A small protein surface that mixes greasy and charged side chains poses an awkward chemical problem: a binder has to cover the first kind without leaving the second stranded, away from water and without partners. Here that surface belonged to an HMA domain-containing protein from Microvirga, and the binder was a nanobody. Computation, rather than measurement, supplied every structure and every verdict on whether binding rose, fell or held steady.

The target sequence: MNRFQADNLFRIPKMMCASCVAALTSALHALDGVAHVEANLMARTVRVVSRHYESALLRTLREAGFPAEPVLQPLG

The starting nanobody: QVQLQESGGGLVQPGGSLRLSCAASGSISSEYEMGWYRQTPGNQRELVATIDDEGDTYYADSLKGRFTISRENAENTVYLQMNSLKPEDTAIYYCKYRSFPLYEPSKDYWGQGTQVTVSS

A model of the two together, with the target as the first chain:
Amino acid sequence: MNRFQADNLFRIPKMMCASCVAALTSALHALDGVAHVEANLMARTVRVVSRHYESALLRTLREAGFPAEPVLQPLG
Amino acid sequence: QVQLQESGGGLVQPGGSLRLSCAASGSISSEYEMGWYRQTPGNQRELVATIDDEGDTYYADSLKGRFTISRENAENTVYLQMNSLKPEDTAIYYCKYRSFPLYEPSKDYWGQGTQVTVSS
Repeated sequence: MNRFQADNLFRIPKMMCASCVAALTSALHALDGVAHVEANLMARTVRVVSRHYESALLRTLREAGFPAEPVLQPLG
Repeated sequence: QVQLQESGGGLVQPGGSLRLSCAASGSISSEYEMGWYRQTPGNQRELVATIDDEGDTYYADSLKGRFTISRENAENTVYLQMNSLKPEDTAIYYCKYRSFPLYEPSKDYWGQGTQVTVSS
């Protein structure tokens, strides 16, 4: 069965170092259905491609110690 | 192809309550996430709360338990109950619907916004 795949971008102010990236990446991959995690330390953002709703990803990050904010595009 | 109609905004005194409603119509998917975002002038929209089609919720930390999101299963409508309102809650509140169609990327739809003003 084909399932949707969502692409979410988060800002994570507490992601300050490589060990932070490793910890939050491990927490996200503990969810089933996470296909890709791409961290950018300079921007303190993480892109997540997964089969999960934004809320599940936000909750996972918060529980791992990395509260996150969705990065939104303004409506024109 | 999704249209959102927000209602319930208005002027209220500090400590008061409001209930916002957002009704989704059109090509409603079986898998979706809906939520409330708010925006003050000069700032980006910020997440307030979300709820998915299974009823799981998420709230921004800044709310400190004052707001509750809920949904009406049969009508594709979500509500935001806002209690203990403070002047800092003054904003335009937007409903967002995110669909997850098969074989296509997810898509976001936004409502027109409803003004909430908390002022003595």

Numbering ran sequentially along each chain, without an antibody scheme. The site included a target helix bearing Glu54, Ser55, Leu58, Arg59 and Arg62, a strand running from Ala6 to Asn8, and loops carrying Phe4, Tyr53 and Leu72. Each step mutated the nanobody and was compared with the reference, the best design up to that point.

## Step 1: Positions 33 and 59

Mutating glutamate 33 to lysine and tyrosine 59 to arginine was predicted to be highly deleterious. In CDR1, Glu33 had hydrogen-bonded to the target's Ser55 side chain and the backbone of Glu54 and Ser55, an acceptor role that lysine cannot fill. Tyr59, in CDR2, had bonded to target Arg62 through its backbone. The variant could not be placed reliably, and the blame could not be divided.

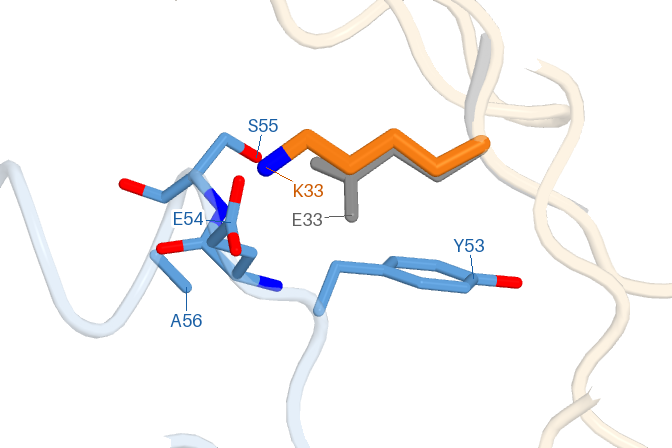
Glutamate 33 to lysine, overlaid on the earlier pose near target Tyr53, Glu54 and Ser55, with the old side chain gray, the new one orange and target residues blue. The close-ups each come from a single predicted structure, whose polar contacts are dashed; a bond that most other predictions lack is treated as absent in the text.

## Step 2: Positions 52 and 58

Aspartate 52 to leucine with tyrosine 58 to arginine, both in CDR2, was expected to hurt badly. Asp52 had rested against target Tyr53, while Tyr58 lay along Ser55, Leu58, Arg59 and Arg62 and hydrogen-bonded to Arg62. No dependable pose emerged. Placing an arginine beside the target's own may have caused repulsion.

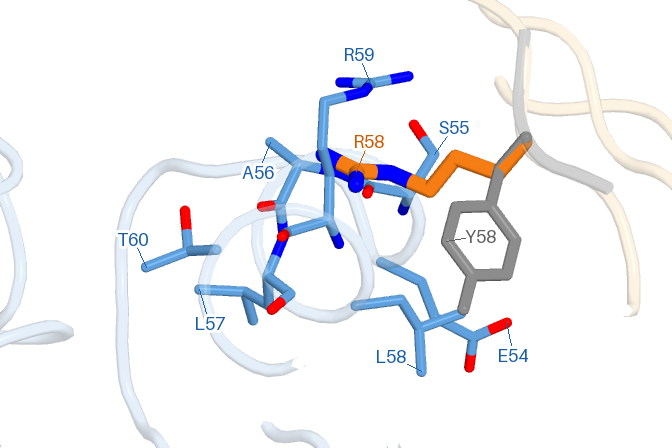
Tyrosine 58 to arginine, overlaid on the earlier pose beside target Ser55, Leu58 and Arg59.

## Step 3: Position 58

On its own, tyrosine 58 to threonine was expected to reduce affinity sharply. The binding geometry again became uncertain, suggesting that a short side chain could not replace the ring's broad contact with the target helix.

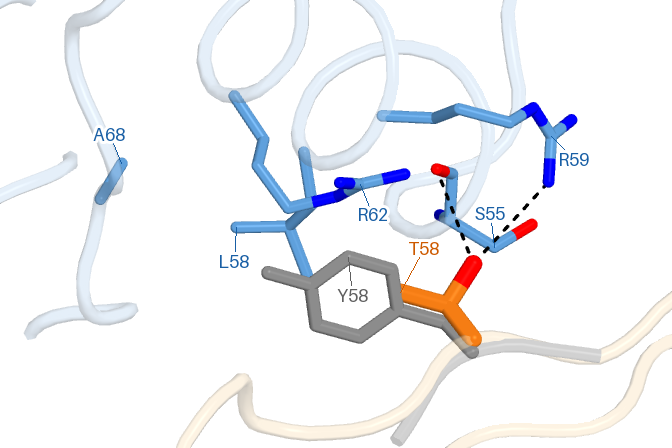
Tyrosine 58 to threonine, with target Ser55, Leu58, Arg59 and Arg62.

## Step 4: Positions 52 and 59

The prediction for aspartate 52 to glycine plus tyrosine 59 to phenylalanine was deleterious. Phe59 preserved the backbone bond to target Arg62, but Gly52 only grazed target Tyr53. That lost packing was a plausible cause, and a new salt bridge from binder Lys96 to target Glu54 did not compensate.

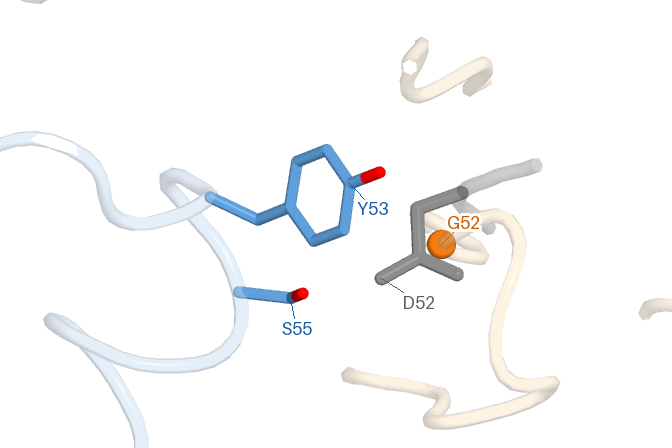
Aspartate 52 to glycine, with target Tyr53 and Ser55.

## Step 5: Positions 53 and 103

Aspartate 53 to asparagine and tyrosine 103 to serine were together predicted to be neutral. The binder's Asn53 leaned on the target's Tyr53 without the former hydrogen bond, and Ser103, in CDR3, gave up a faint contact with target Asn2. Binder Glu31 now bonded to Tyr53 and Lys96 bridged to target Glu54, perhaps offsetting the losses.

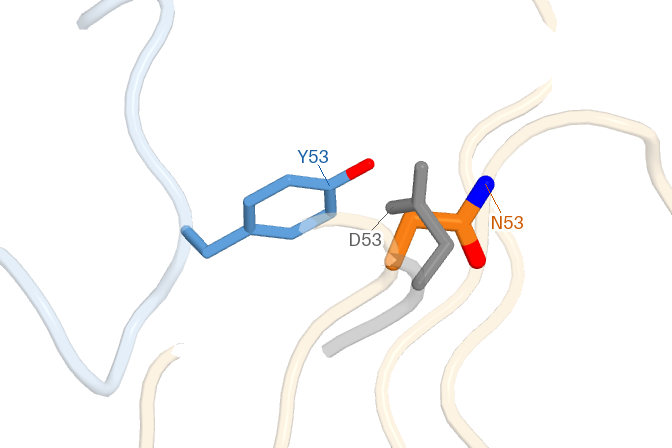
Aspartate 53 to asparagine, with target Tyr53.

## Step 6: Position 56

Lengthening aspartate 56 to glutamate was expected to leave affinity much the same. This CDR2 residue went from no lasting contact to brushing target Arg59, apparently too lightly for the opposite charges to matter.

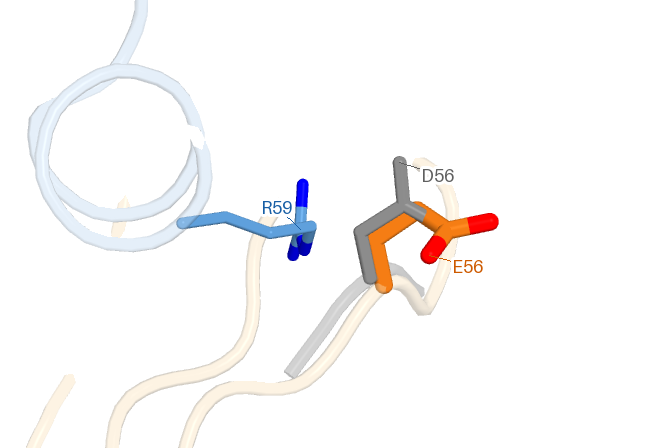
Aspartate 56 to glutamate, with target Arg59.

## Step 7: Positions 58 and 103

Tyrosine 58 to serine with tyrosine 103 to phenylalanine was predicted to be strongly deleterious. The pose could not be resolved with confidence. Since Tyr103 had hardly reached target Asn2, removing the ring at 58 from the target helix was the likelier cause.

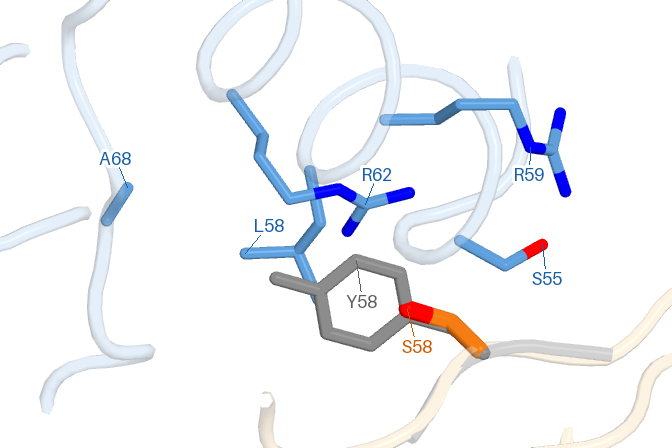
Tyrosine 58 to serine, with target Ser55, Leu58, Arg59 and Arg62.

## Step 8: Positions 96 and 100

In CDR3, lysine 96 to serine and phenylalanine 100 to glutamate were expected to hurt. Ser96 lost marginal contacts with target Glu54 and Leu72. Phe100 had nestled against target Phe4, Ala6 and Tyr53, whereas Glu100 kept only Tyr53, and a charge probably suited that nonpolar patch poorly. New contacts formed nearby, but binder Glu33 lost its bonds to the helix backbone.

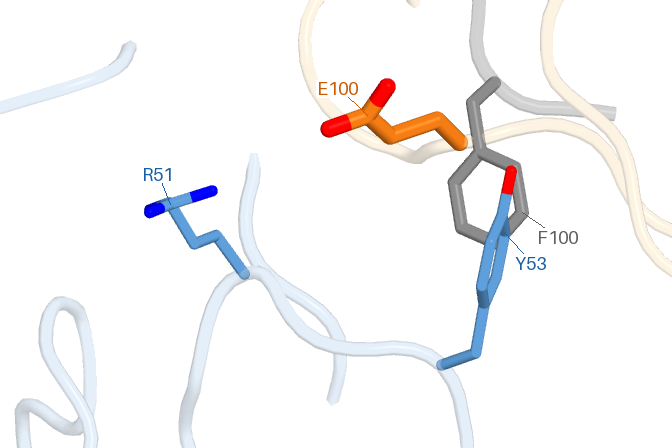
Phenylalanine 100 to glutamate, with the old binder overlaid on the new pose near target Arg51 and Tyr53.

## Step 9: Position 108

Aspartate 108 to arginine was expected to enhance affinity. The CDR3 aspartate had no steady partner, while the longer arginine hydrogen-bonded to the backbone of target Asp7, as binder Arg98 now did too. Positive charge may also have suited the acidic neighborhood. This variant replaced the starting design as the reference.

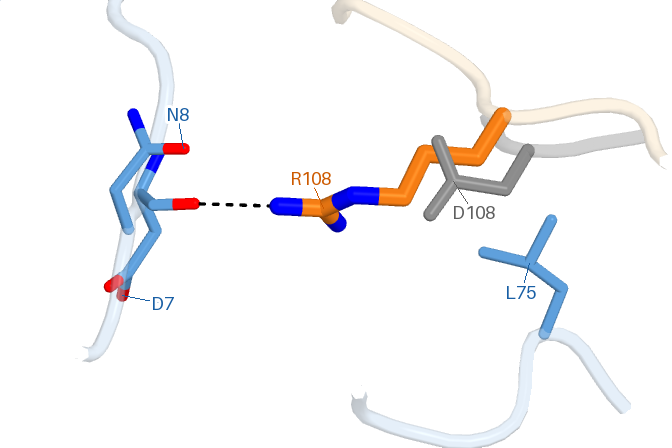
Aspartate 108 to arginine, with target Asp7, Asn8 and Leu75.

## Step 10: Position 105

Proline 105 to aspartate was expected to reduce affinity. The proline had packed against target Phe4, but aspartate merely skimmed Gln5. The mutation probably cost both nonpolar contact and stiffness in CDR3.

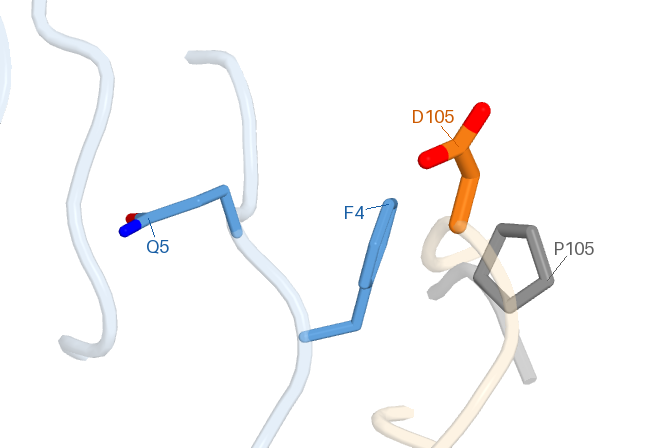
Proline 105 to aspartate, with target Phe4 and Gln5.

## Step 11: Position 106

Serine 106 to isoleucine was predicted to be deleterious. Where serine had just touched target Ala6, isoleucine pressed against Gln5 and Ala6, and further contacts appeared elsewhere. However, binder Arg98 lost its bond to the target's Asp7 backbone, so the added bulk may have shifted CDR3 unfavorably.

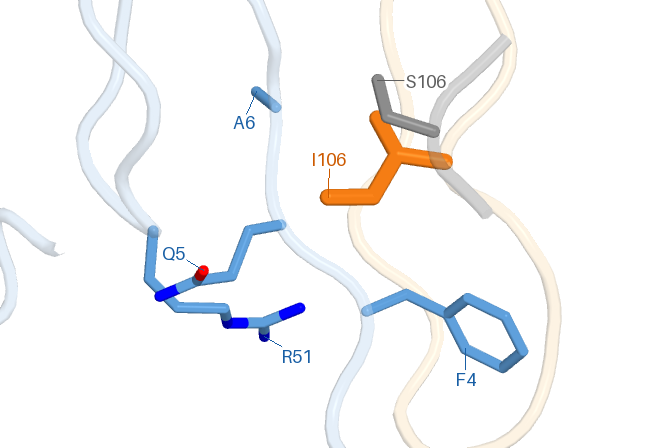
Serine 106 to isoleucine, with target Phe4, Gln5 and Ala6.

## Step 12: Position 31

Glutamate 31 to phenylalanine was expected to help. In the reference, this CDR1 glutamate only grazed target Tyr53, but the new ring packed against target Phe4, a natural aromatic partner. Binder Arg98 gained a salt bridge to target Glu54, although Arg108 lost its Asp7 bond and Arg45 its contact with target Leu72. The mutation was kept alongside Arg108.

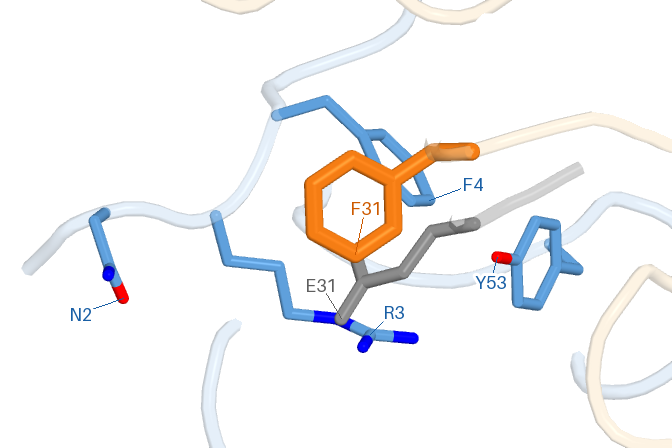
Glutamate 31 to phenylalanine, with target Phe4 and Tyr53.

## Step 13: Positions 100 and 102

Phenylalanine 100 to tyrosine with leucine 102 to valine was predicted to be beneficial. Tyr100 retained the packing against target Phe4, Ala6 and Tyr53 and added a hydrogen bond to the Glu54 backbone. Val102, like leucine, lay against target Asn2 and Arg3. Binder Tyr103 gained a bond to Asn2, while Tyr37 lost its bond to Glu54. The new hydroxyl offered an attractive explanation, but neither mutation was tested alone. Both entered the reference.

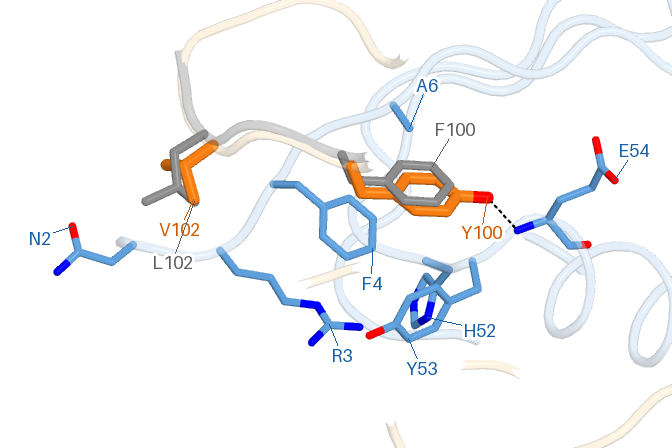
Phenylalanine 100 to tyrosine and leucine 102 to valine, with target Asn2, Arg3, Phe4, Ala6, Tyr53 and Glu54.

## Step 14: Positions 32 and 104

Little change in affinity was expected from tyrosine 32 to asparagine plus glutamate 104 to arginine. Position 32 stayed at the fringe of target Tyr53, and 104 still had no steady partner. New salt bridges from binder Lys96 and Arg108 to target Glu54 brought no evident gain.

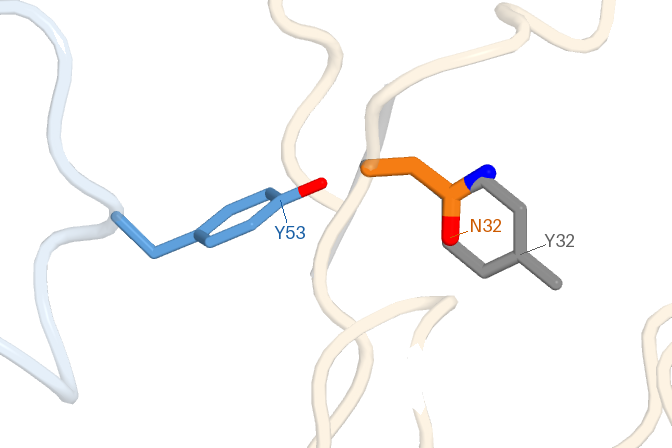
Tyrosine 32 to asparagine, with target Tyr53.

## Step 15: Position 59

Tyrosine 59 to arginine, this time alone, was predicted to be neutral. The bond to target Arg62 survived, as it came from the binder's backbone. This pointed to Lys33 as the problem in step 1, though the reference had since changed.

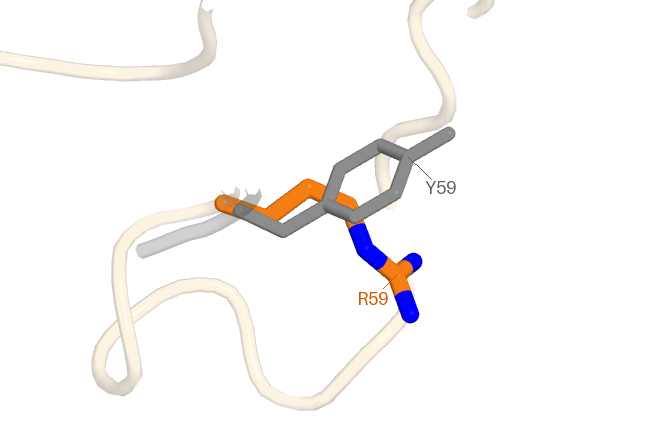
Tyrosine 59 to arginine, with no target residue close enough to be drawn.

## Step 16: Position 58

Tyrosine 58 to phenylalanine was expected neither to help nor to hurt. The hydrogen bond to target Arg62 disappeared, but the ring still covered Ser55, Leu58, Arg59 and Arg62, and binder Lys96 bridged to target Glu54. Set beside the threonine, serine and arginine variants, this suggested that the ring mattered more than its hydroxyl.

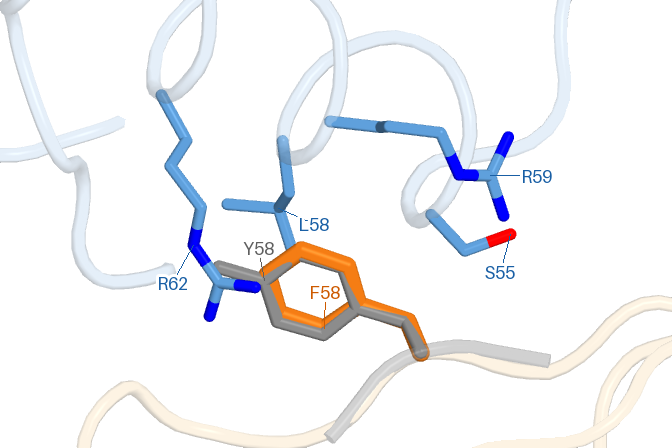
Tyrosine 58 to phenylalanine, with target Ser55, Leu58, Arg59 and Arg62.

## Step 17: Position 104

By itself, glutamate 104 to arginine was predicted to be neutral. Neither side chain engaged the target steadily, which probably explained the tolerance for reversed charge. The bridge from binder Lys96 to target Glu54 reappeared, again without apparent benefit.

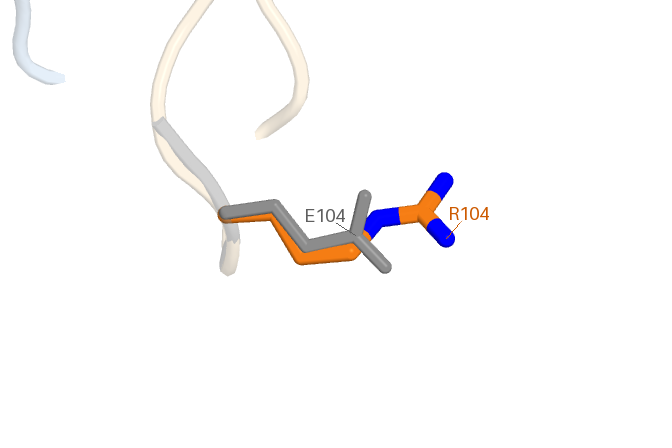
Glutamate 104 to arginine, with no target residue close enough to be drawn.

## What the target asked of a binder

The best design came from step 13 and carried Phe31, Tyr100, Val102 and Arg108. It had a confidently modelled interface and was predicted to bind far better than the start.

Its sequence: QVQLQESGGGLVQPGGSLRLSCAASGSISSFYEMGWYRQTPGNQRELVATIDDEGDTYYADSLKGRFTISRENAENTVYLQMNSLKPEDTAIYYCKYRSYPVYEPSKRYWGQGTQVTVSS

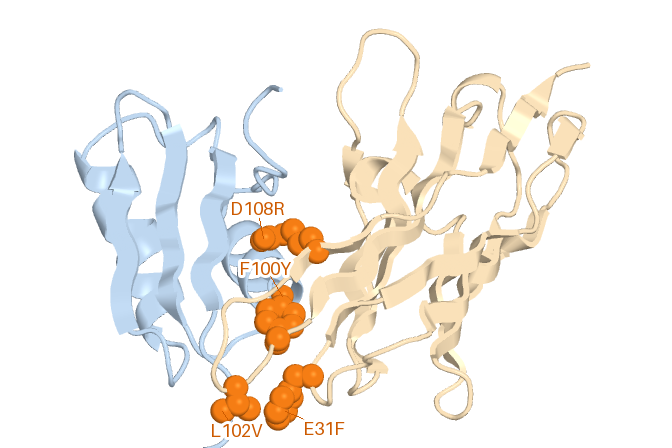
The whole final complex, with the target pale blue, the binder pale orange and side chains that differ from the start as orange spheres.

The predictions favored aromatic rings at three binder positions: 58 along the target helix, 31 against Phe4 and Tyr53, and 100 against Phe4, Ala6 and Tyr53. Around these they favored keeping polar partners: Glu33 for the target's Glu54 backbone and Ser55, Asp61 for Arg62, and Arg98 for Asp7, Asn8 and Glu54, although the last two binder residues were never varied. Arginine was preferred to aspartate at 108, even though its direct bond did not persist. Positions 56, 59 and 104 tolerated the substitutions tried.

The predictions argued against losing the ring at 58, replacing Pro105 with an acid or adding bulk at 106. From paired mutations, they also cautioned against lysine at 33, glycine at 52 and glutamate at 100. Extra salt bridges to target Glu54 offered no dependable gain.